# Fitting a nanobody to a DUF2442 domain

A binder at this site has to handle exposed hydrocarbon side chains, both positive and negative charges, and backbone groups that can form hydrogen bonds, all spread over a strand, a helix and nearby loops. The target is a DUF2442 domain-containing protein from Algoriphagus, and the binder is a nanobody.

Target sequence: MERVKKIELIREKTIEFEFSDGSKSQIDFDKFLGDSTLTNPLNQSDYFAQVKIYEDGRGIYWPNGLDFCADFLKRSSFDIHISQFQAT

Starting nanobody: QVKLQESGGGLVQPGESLTLSCAVSVRNLLLIILGWYRQAPGKQREMVASIFVGGRAEYLDSVKGRFTVSRDNTKNTVKLQMNSLKPEDTAIYYCNAEDNRYEGGRDYWGQGTQVTVSS

Co-folded model of the target and the binder:
């Protein structure tokens, strides 16, 4: 199971991930902003910077409940957790 | 490890001003929330001011309008401008970093700097 060990904010909406196996990826969240109640707050830089890693490393999350699982993050720099968008 | 070093404390008269400064030993502050806490003798430590990466700040009600927190993400510093100081502001002031780059997060604290407002 994939586990997120560390994140860094590289640019305004770009996060670099380090996984427990030592691999890294970067994801630009800019193209996923602004469309829904869950994603619209990410347009605010102070809000975006409140991203956290779950204690078990199984994903990242924001205060409003938007999250992305670690397996999804590792597979693609453009993929996001589709079930959160479709569930709304 | 994040290291925090406060400076700027001292003894002042009521109504005077002080500026506290804190040097933060990291290369990238963008996922770090910075703040100032204080602890007076016999009291619990309380949040005085908190500041997010983009400059949004939150304050203890009793210091609003008198204290201003600011951060410089290129110089890795956070400052607390304290105006109109009162004897009840006497405390040790601590710089704090909430570091969210790792699972579970981390809190780091400076050693503190004494602010004394004569009564």

All structures and outcomes here are computed, so each verdict reflects a modelled interface and no laboratory measurement. Residues are numbered sequentially along each chain, without an antibody numbering scheme. Every mutant carries one substitution in the nanobody and is compared with the template, the leading design at that point.

## CDR2 and the CDR3 backbone

What happens when F52L replaces an aromatic ring in CDR2 with leucine? Predicted binding is improved, and the mutant becomes the template. Phenylalanine rests against Q50 in the target's helix, whereas leucine contacts target D46. Binder L31 also gains a contact with target V51, suggesting that the smaller side chain lets the surfaces settle together differently.

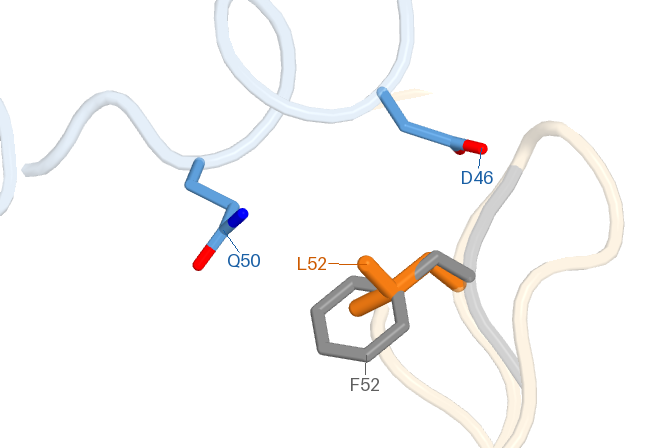
F52L beside target D46 and Q50, with the old side chain gray, the new one orange and target residues blue. Dashes in these pictures mark polar contacts in a single prediction; the text counts only contacts that most of the models share.

How does V53G, which removes the next side chain, fare? Predicted affinity is about the same, and the template stays. Valine only grazes target D46 and A49, and glycine makes no consistent contact. The L52 contact and G54 hydrogen bond to target D46 disappear, as does the bond from binder Y102 to target K6, yet the losses carry no evident cost.

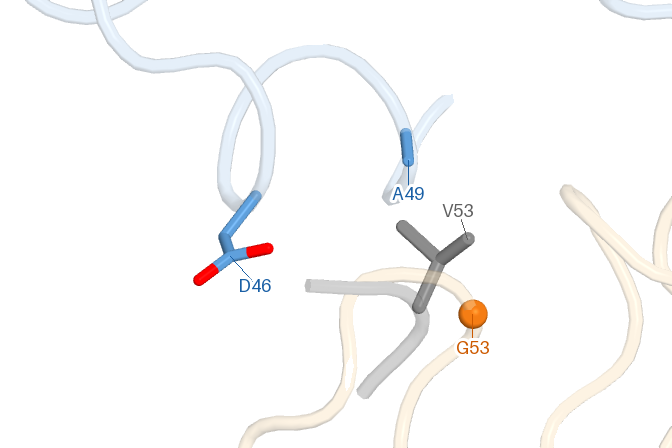
V53G with target D46 and A49.

What does G104R do in CDR3? It is predicted to destabilize the complex greatly. Glycine forms a backbone-to-backbone hydrogen bond with target I53, while the arginine mutant cannot be placed reliably on the target. This close approach may require glycine's small size or flexibility.

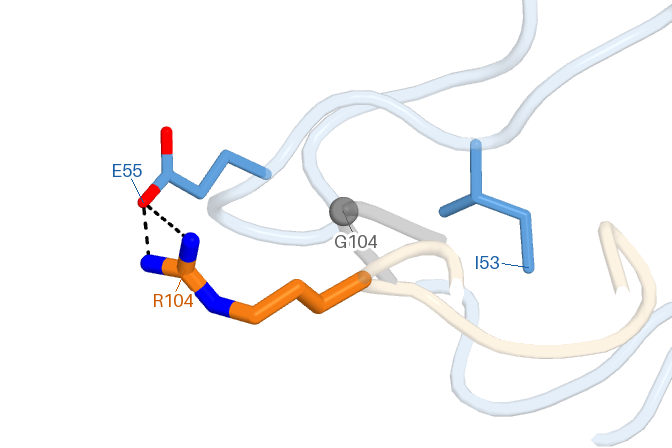
G104R with target I53 and E55.

And if another glycine gains a side chain, through G54M in CDR2? Predicted affinity falls. Methionine keeps the backbone hydrogen bond to target D46 and adds contact with target S45 and D46. These contacts do not explain the decline, though confining a flexible chain may cost more than it returns.

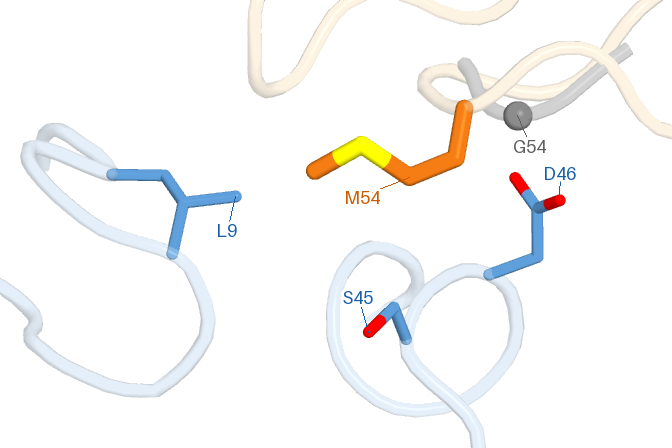
G54M with target L9, S45 and D46.

What about a ring at the same position, with G54Y? Predicted affinity rises sharply, and this mutant becomes the template. Tyrosine retains the backbone bond and lies against target L9, S45, D46 and A49. Binder L52 gains contact with target Q50, and the G55 backbone bonds to target D46. A broad, rigid ring probably covers this surface well and steadies the loop.

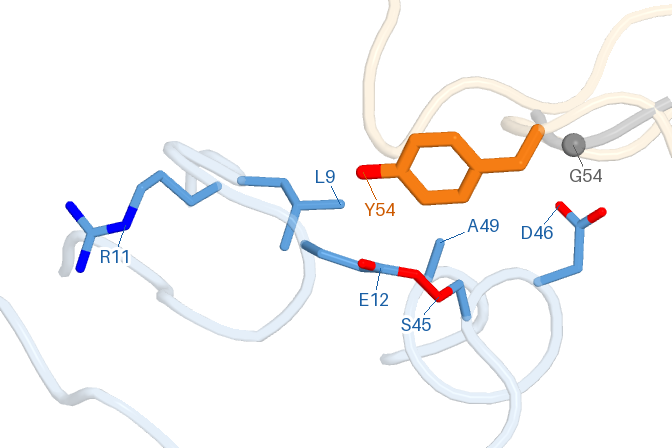
G54Y with target L9, S45, D46, A49 and nearby residues.

## The hydrophobic patch and its flanks

How does the interface respond to L31F in CDR1? Predicted binding is greatly reduced. Leucine sits among target I7, E8, L9, A49 and V51, a mostly hydrophobic patch between strand and helix. Phenylalanine touches all of these and also reaches target I15, but its ring may be too bulky to fit comfortably.

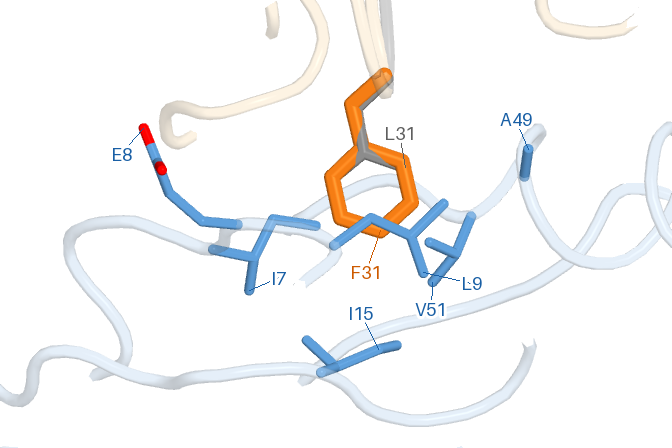
L31F with target I7, E8, L9, I15, A49 and V51.

Now that tyrosine is next door, what comes of V53A? The substitution is predicted to stabilize the complex and joins the template. In this setting valine touches target A49 and bonds through its backbone to target D46. Alanine keeps only the bond, and binder Y54 also loses its contact with target A49. The contacts do not account for the gain; an unbranched residue may ease the loop's shape.

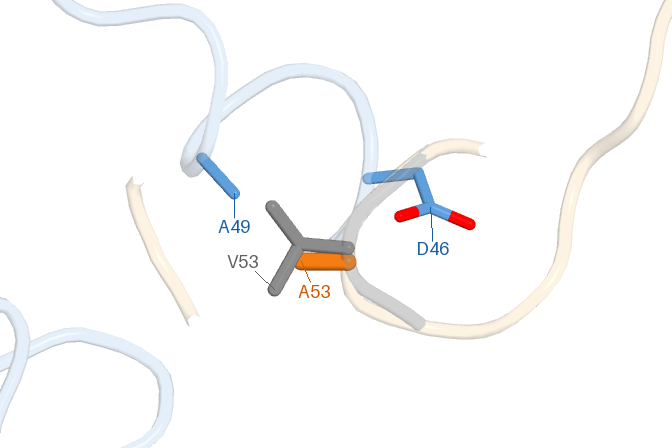
V53A with target D46 and A49.

What follows when N100E puts a negative charge in CDR3 beside target K52? Predicted affinity falls steeply. Glutamate touches the lysine, as asparagine does, but forms no salt bridge with it. The existing bridge from binder E98 to that lysine is lost, along with the G104 backbone bond to target I53. The longer, charged side chain seems to disturb a pairing already in place.

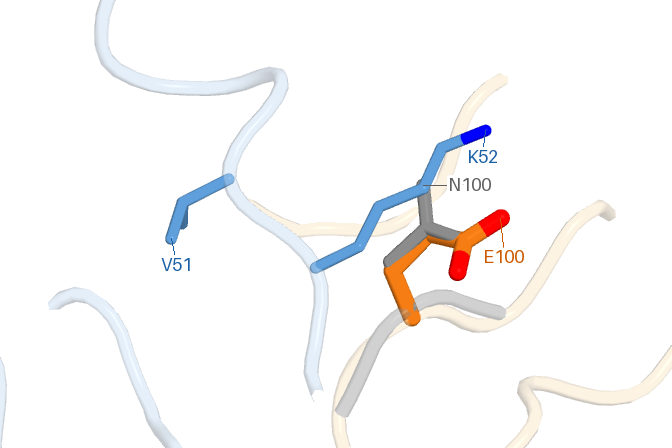
N100E with target V51 and K52.

## CDR2 along the helix

How does L52Q, which brings in a polar amide, compare? Predicted binding is reduced. Like leucine, glutamine contacts target D46 and Q50, and it adds a hydrogen bond to Q50. That bond may not repay the cost of pulling water away from the amide, a cost leucine avoids.

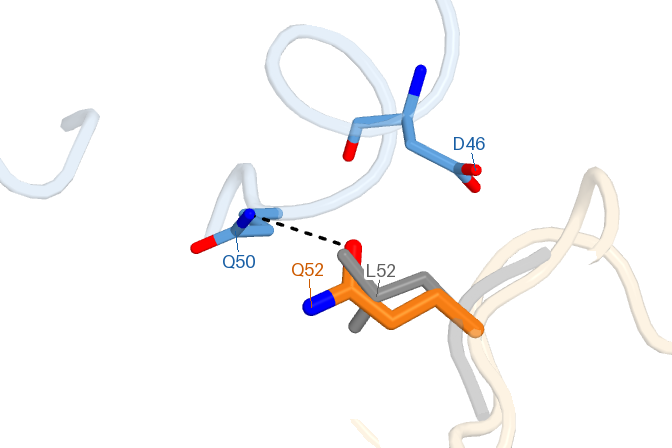
L52Q with target D46 and Q50.

What is the effect of changing rings with Y54H? Predicted affinity falls. Histidine preserves tyrosine's current contacts with target S45 and D46, including the backbone bond. With the same partners, the difference may lie in its smaller, more polar ring covering the surface less well.

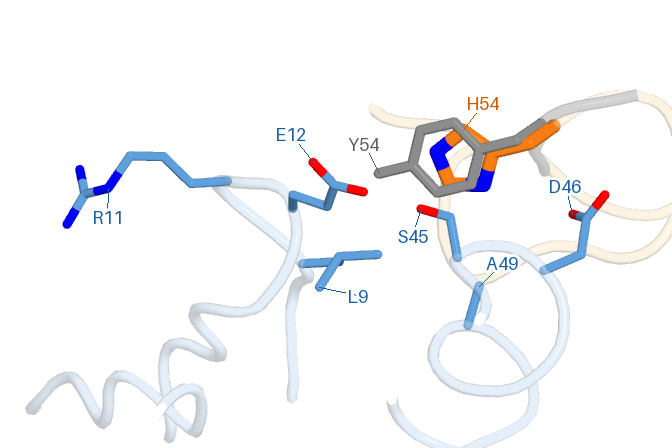
Y54H with target S45, D46 and surrounding residues.

And an acid there, with Y54D? It is predicted to destabilize the complex severely, and no dependable bound arrangement emerges. Aspartate removes the ring that lies against target S45 and D46 and would bring a negative charge near D46, so lost packing and repulsion are both plausible causes.

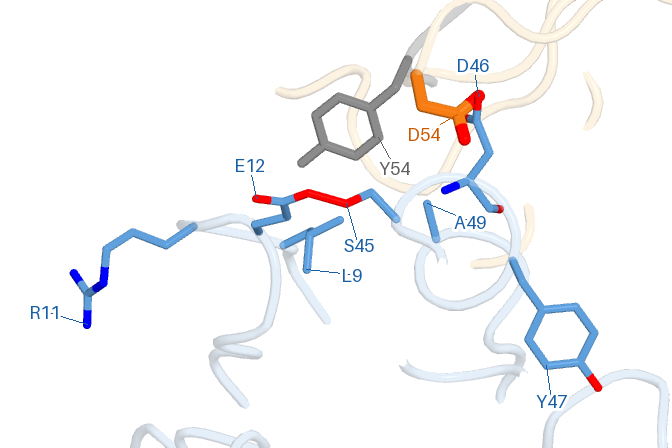
Y54D laid onto the earlier design's pose, with target S45, D46 and surrounding residues.

Does it matter if R56K swaps one positive side chain for another? Predicted binding is essentially unchanged, so arginine stays. Both residues touch target D46 and hydrogen-bond to it through the backbone, an interaction that does not need arginine's particular tip.

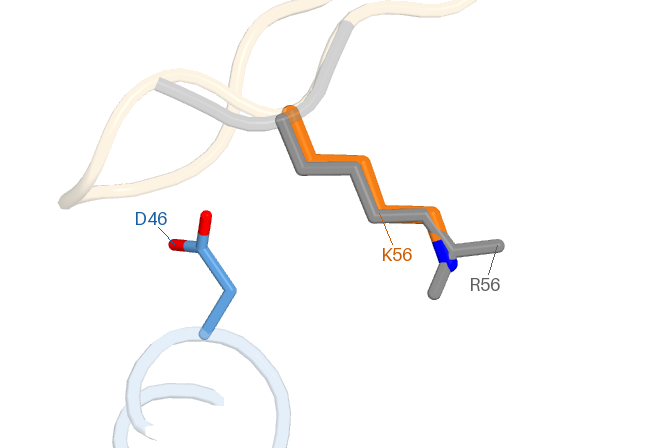
R56K with target D46.

## Around target L9 and K52

What happens when L30I moves a side-chain branch in CDR1? Predicted affinity falls. Both isomers contact target L9, so the contacts alone offer no explanation. Isoleucine branches closer to the backbone and may meet the target leucine less snugly.

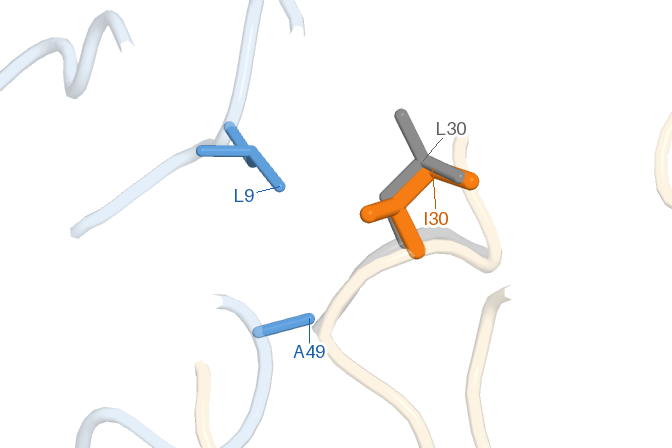
L30I with target L9 and A49.

How does methionine compare with tyrosine, in Y54M? Predicted binding is greatly reduced. Methionine still touches target D46 but loses target S45 and the backbone bond. Binder L52, A53 and G55 lose their interactions with D46 too. This supports the inference that tyrosine helps hold the whole CDR2 loop against the helix.

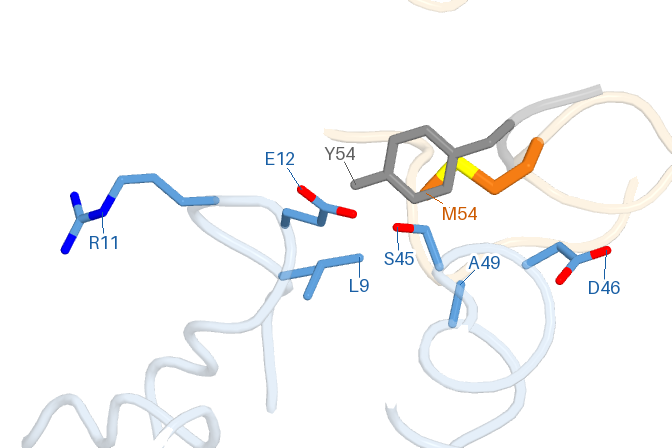
Y54M with target S45, D46 and surrounding residues.

What does L31F do now that the template carries A53? It is again predicted to destabilize the complex, though less severely. The ring once more adds target I15 to leucine's partners, and this time binder N28 loses its hydrogen bond to target E8. Crowding remains a reasonable explanation.

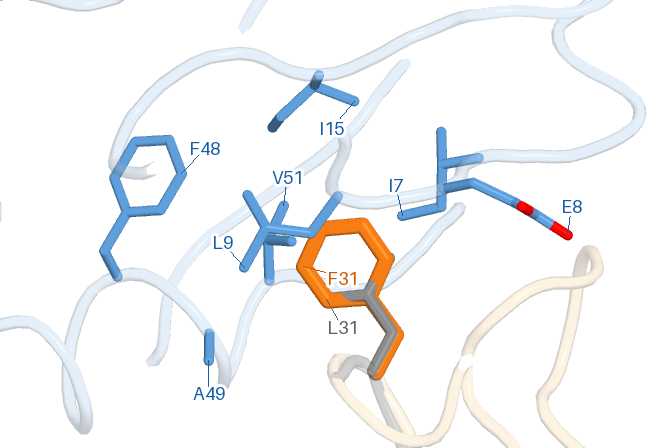
L31F with target I7, E8, L9, I15, F48, A49 and V51.

What comes of a large, uncharged ring in CDR3, with N100W? Predicted affinity drops sharply. Tryptophan keeps asparagine's contact with target K52, but the E98 salt bridge to that lysine breaks, and binder L31 loses target V51. Glutamate and tryptophan both cost this bridge, which suggests that side chains larger than asparagine interfere with it.

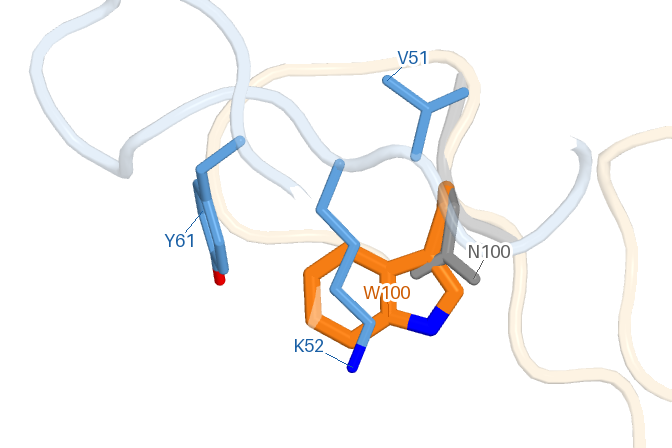
N100W with target V51, K52 and Y61.

What if L30A shortens the side chain facing target L9? Predicted binding is much reduced. Alanine still touches L9, but a methyl group presumably buries far less hydrophobic surface than leucine. Together with the isoleucine mutant, this suggests that both reach and shape count.

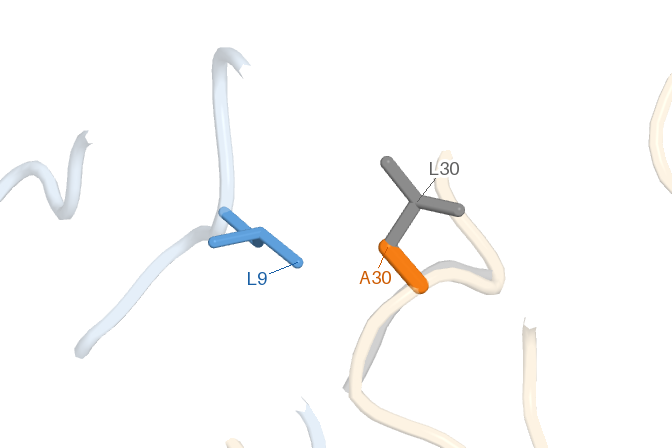
L30A with target L9.

How does L31V, a smaller hydrophobic residue next door, fare? Predicted affinity falls. Valine keeps only target L9, giving up I7, E8, A49 and V51, and binder N28 loses its bond to target E8. It appears too short to span the patch that leucine fills.

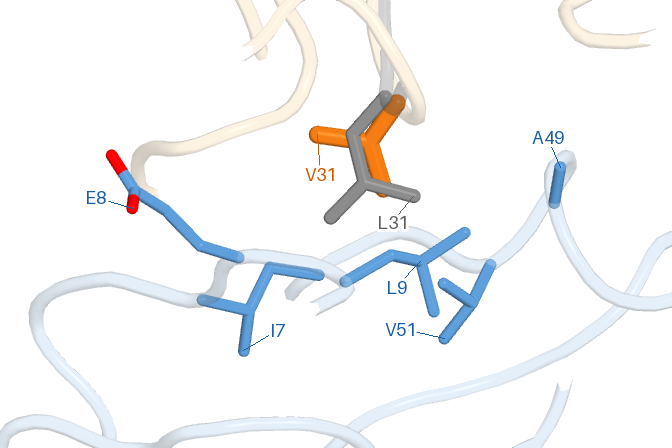
L31V with target I7, E8, L9, A49 and V51.

## What this target wants

The best design carries F52L, V53A and G54Y, all in CDR2. Its interface is modelled with confidence, and its predicted binding is greatly improved over the start.

Final nanobody: QVKLQESGGGLVQPGESLTLSCAVSVRNLLLIILGWYRQAPGKQREMVASILAYGRAEYLDSVKGRFTVSRDNTKNTVKLQMNSLKPEDTAIYYCNAEDNRYEGGRDYWGQGTQVTVSS

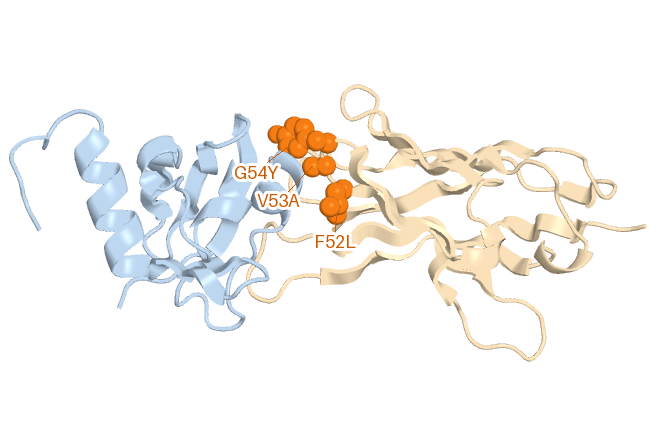
The final complex, with the target pale blue, the binder pale orange and side chains that differ from the start as orange spheres.

In CDR1, the predictions favor leucine at both 30 and 31, the first against target L9 and the second across the patch that includes target I7, L9, A49 and V51. The shorter, bulkier and differently branched replacements tried all fare worse.

In CDR2, they favor leucine at 52, alanine at 53 and, most strongly, tyrosine at 54. Binder residues 53 through 56 all form backbone hydrogen bonds to target D46, and position 56 accepts either arginine or lysine.

In CDR3, they favor glycine at 104 beside target I53, and compact, neutral asparagine at 100, which leaves binder E98 paired with target K52. Binder R101 and E103 form salt bridges with target E8 and R3, and N28 in CDR1 bonds to target E8 and L9, although these positions are not varied.

The predictions argue against an acid or methionine at 54, glutamine at 52, and larger side chains at 100 or 104. Extra contacts alone are a poor guide here: the modelled complex favors side chains that fit their own space while preserving their neighbors' interactions.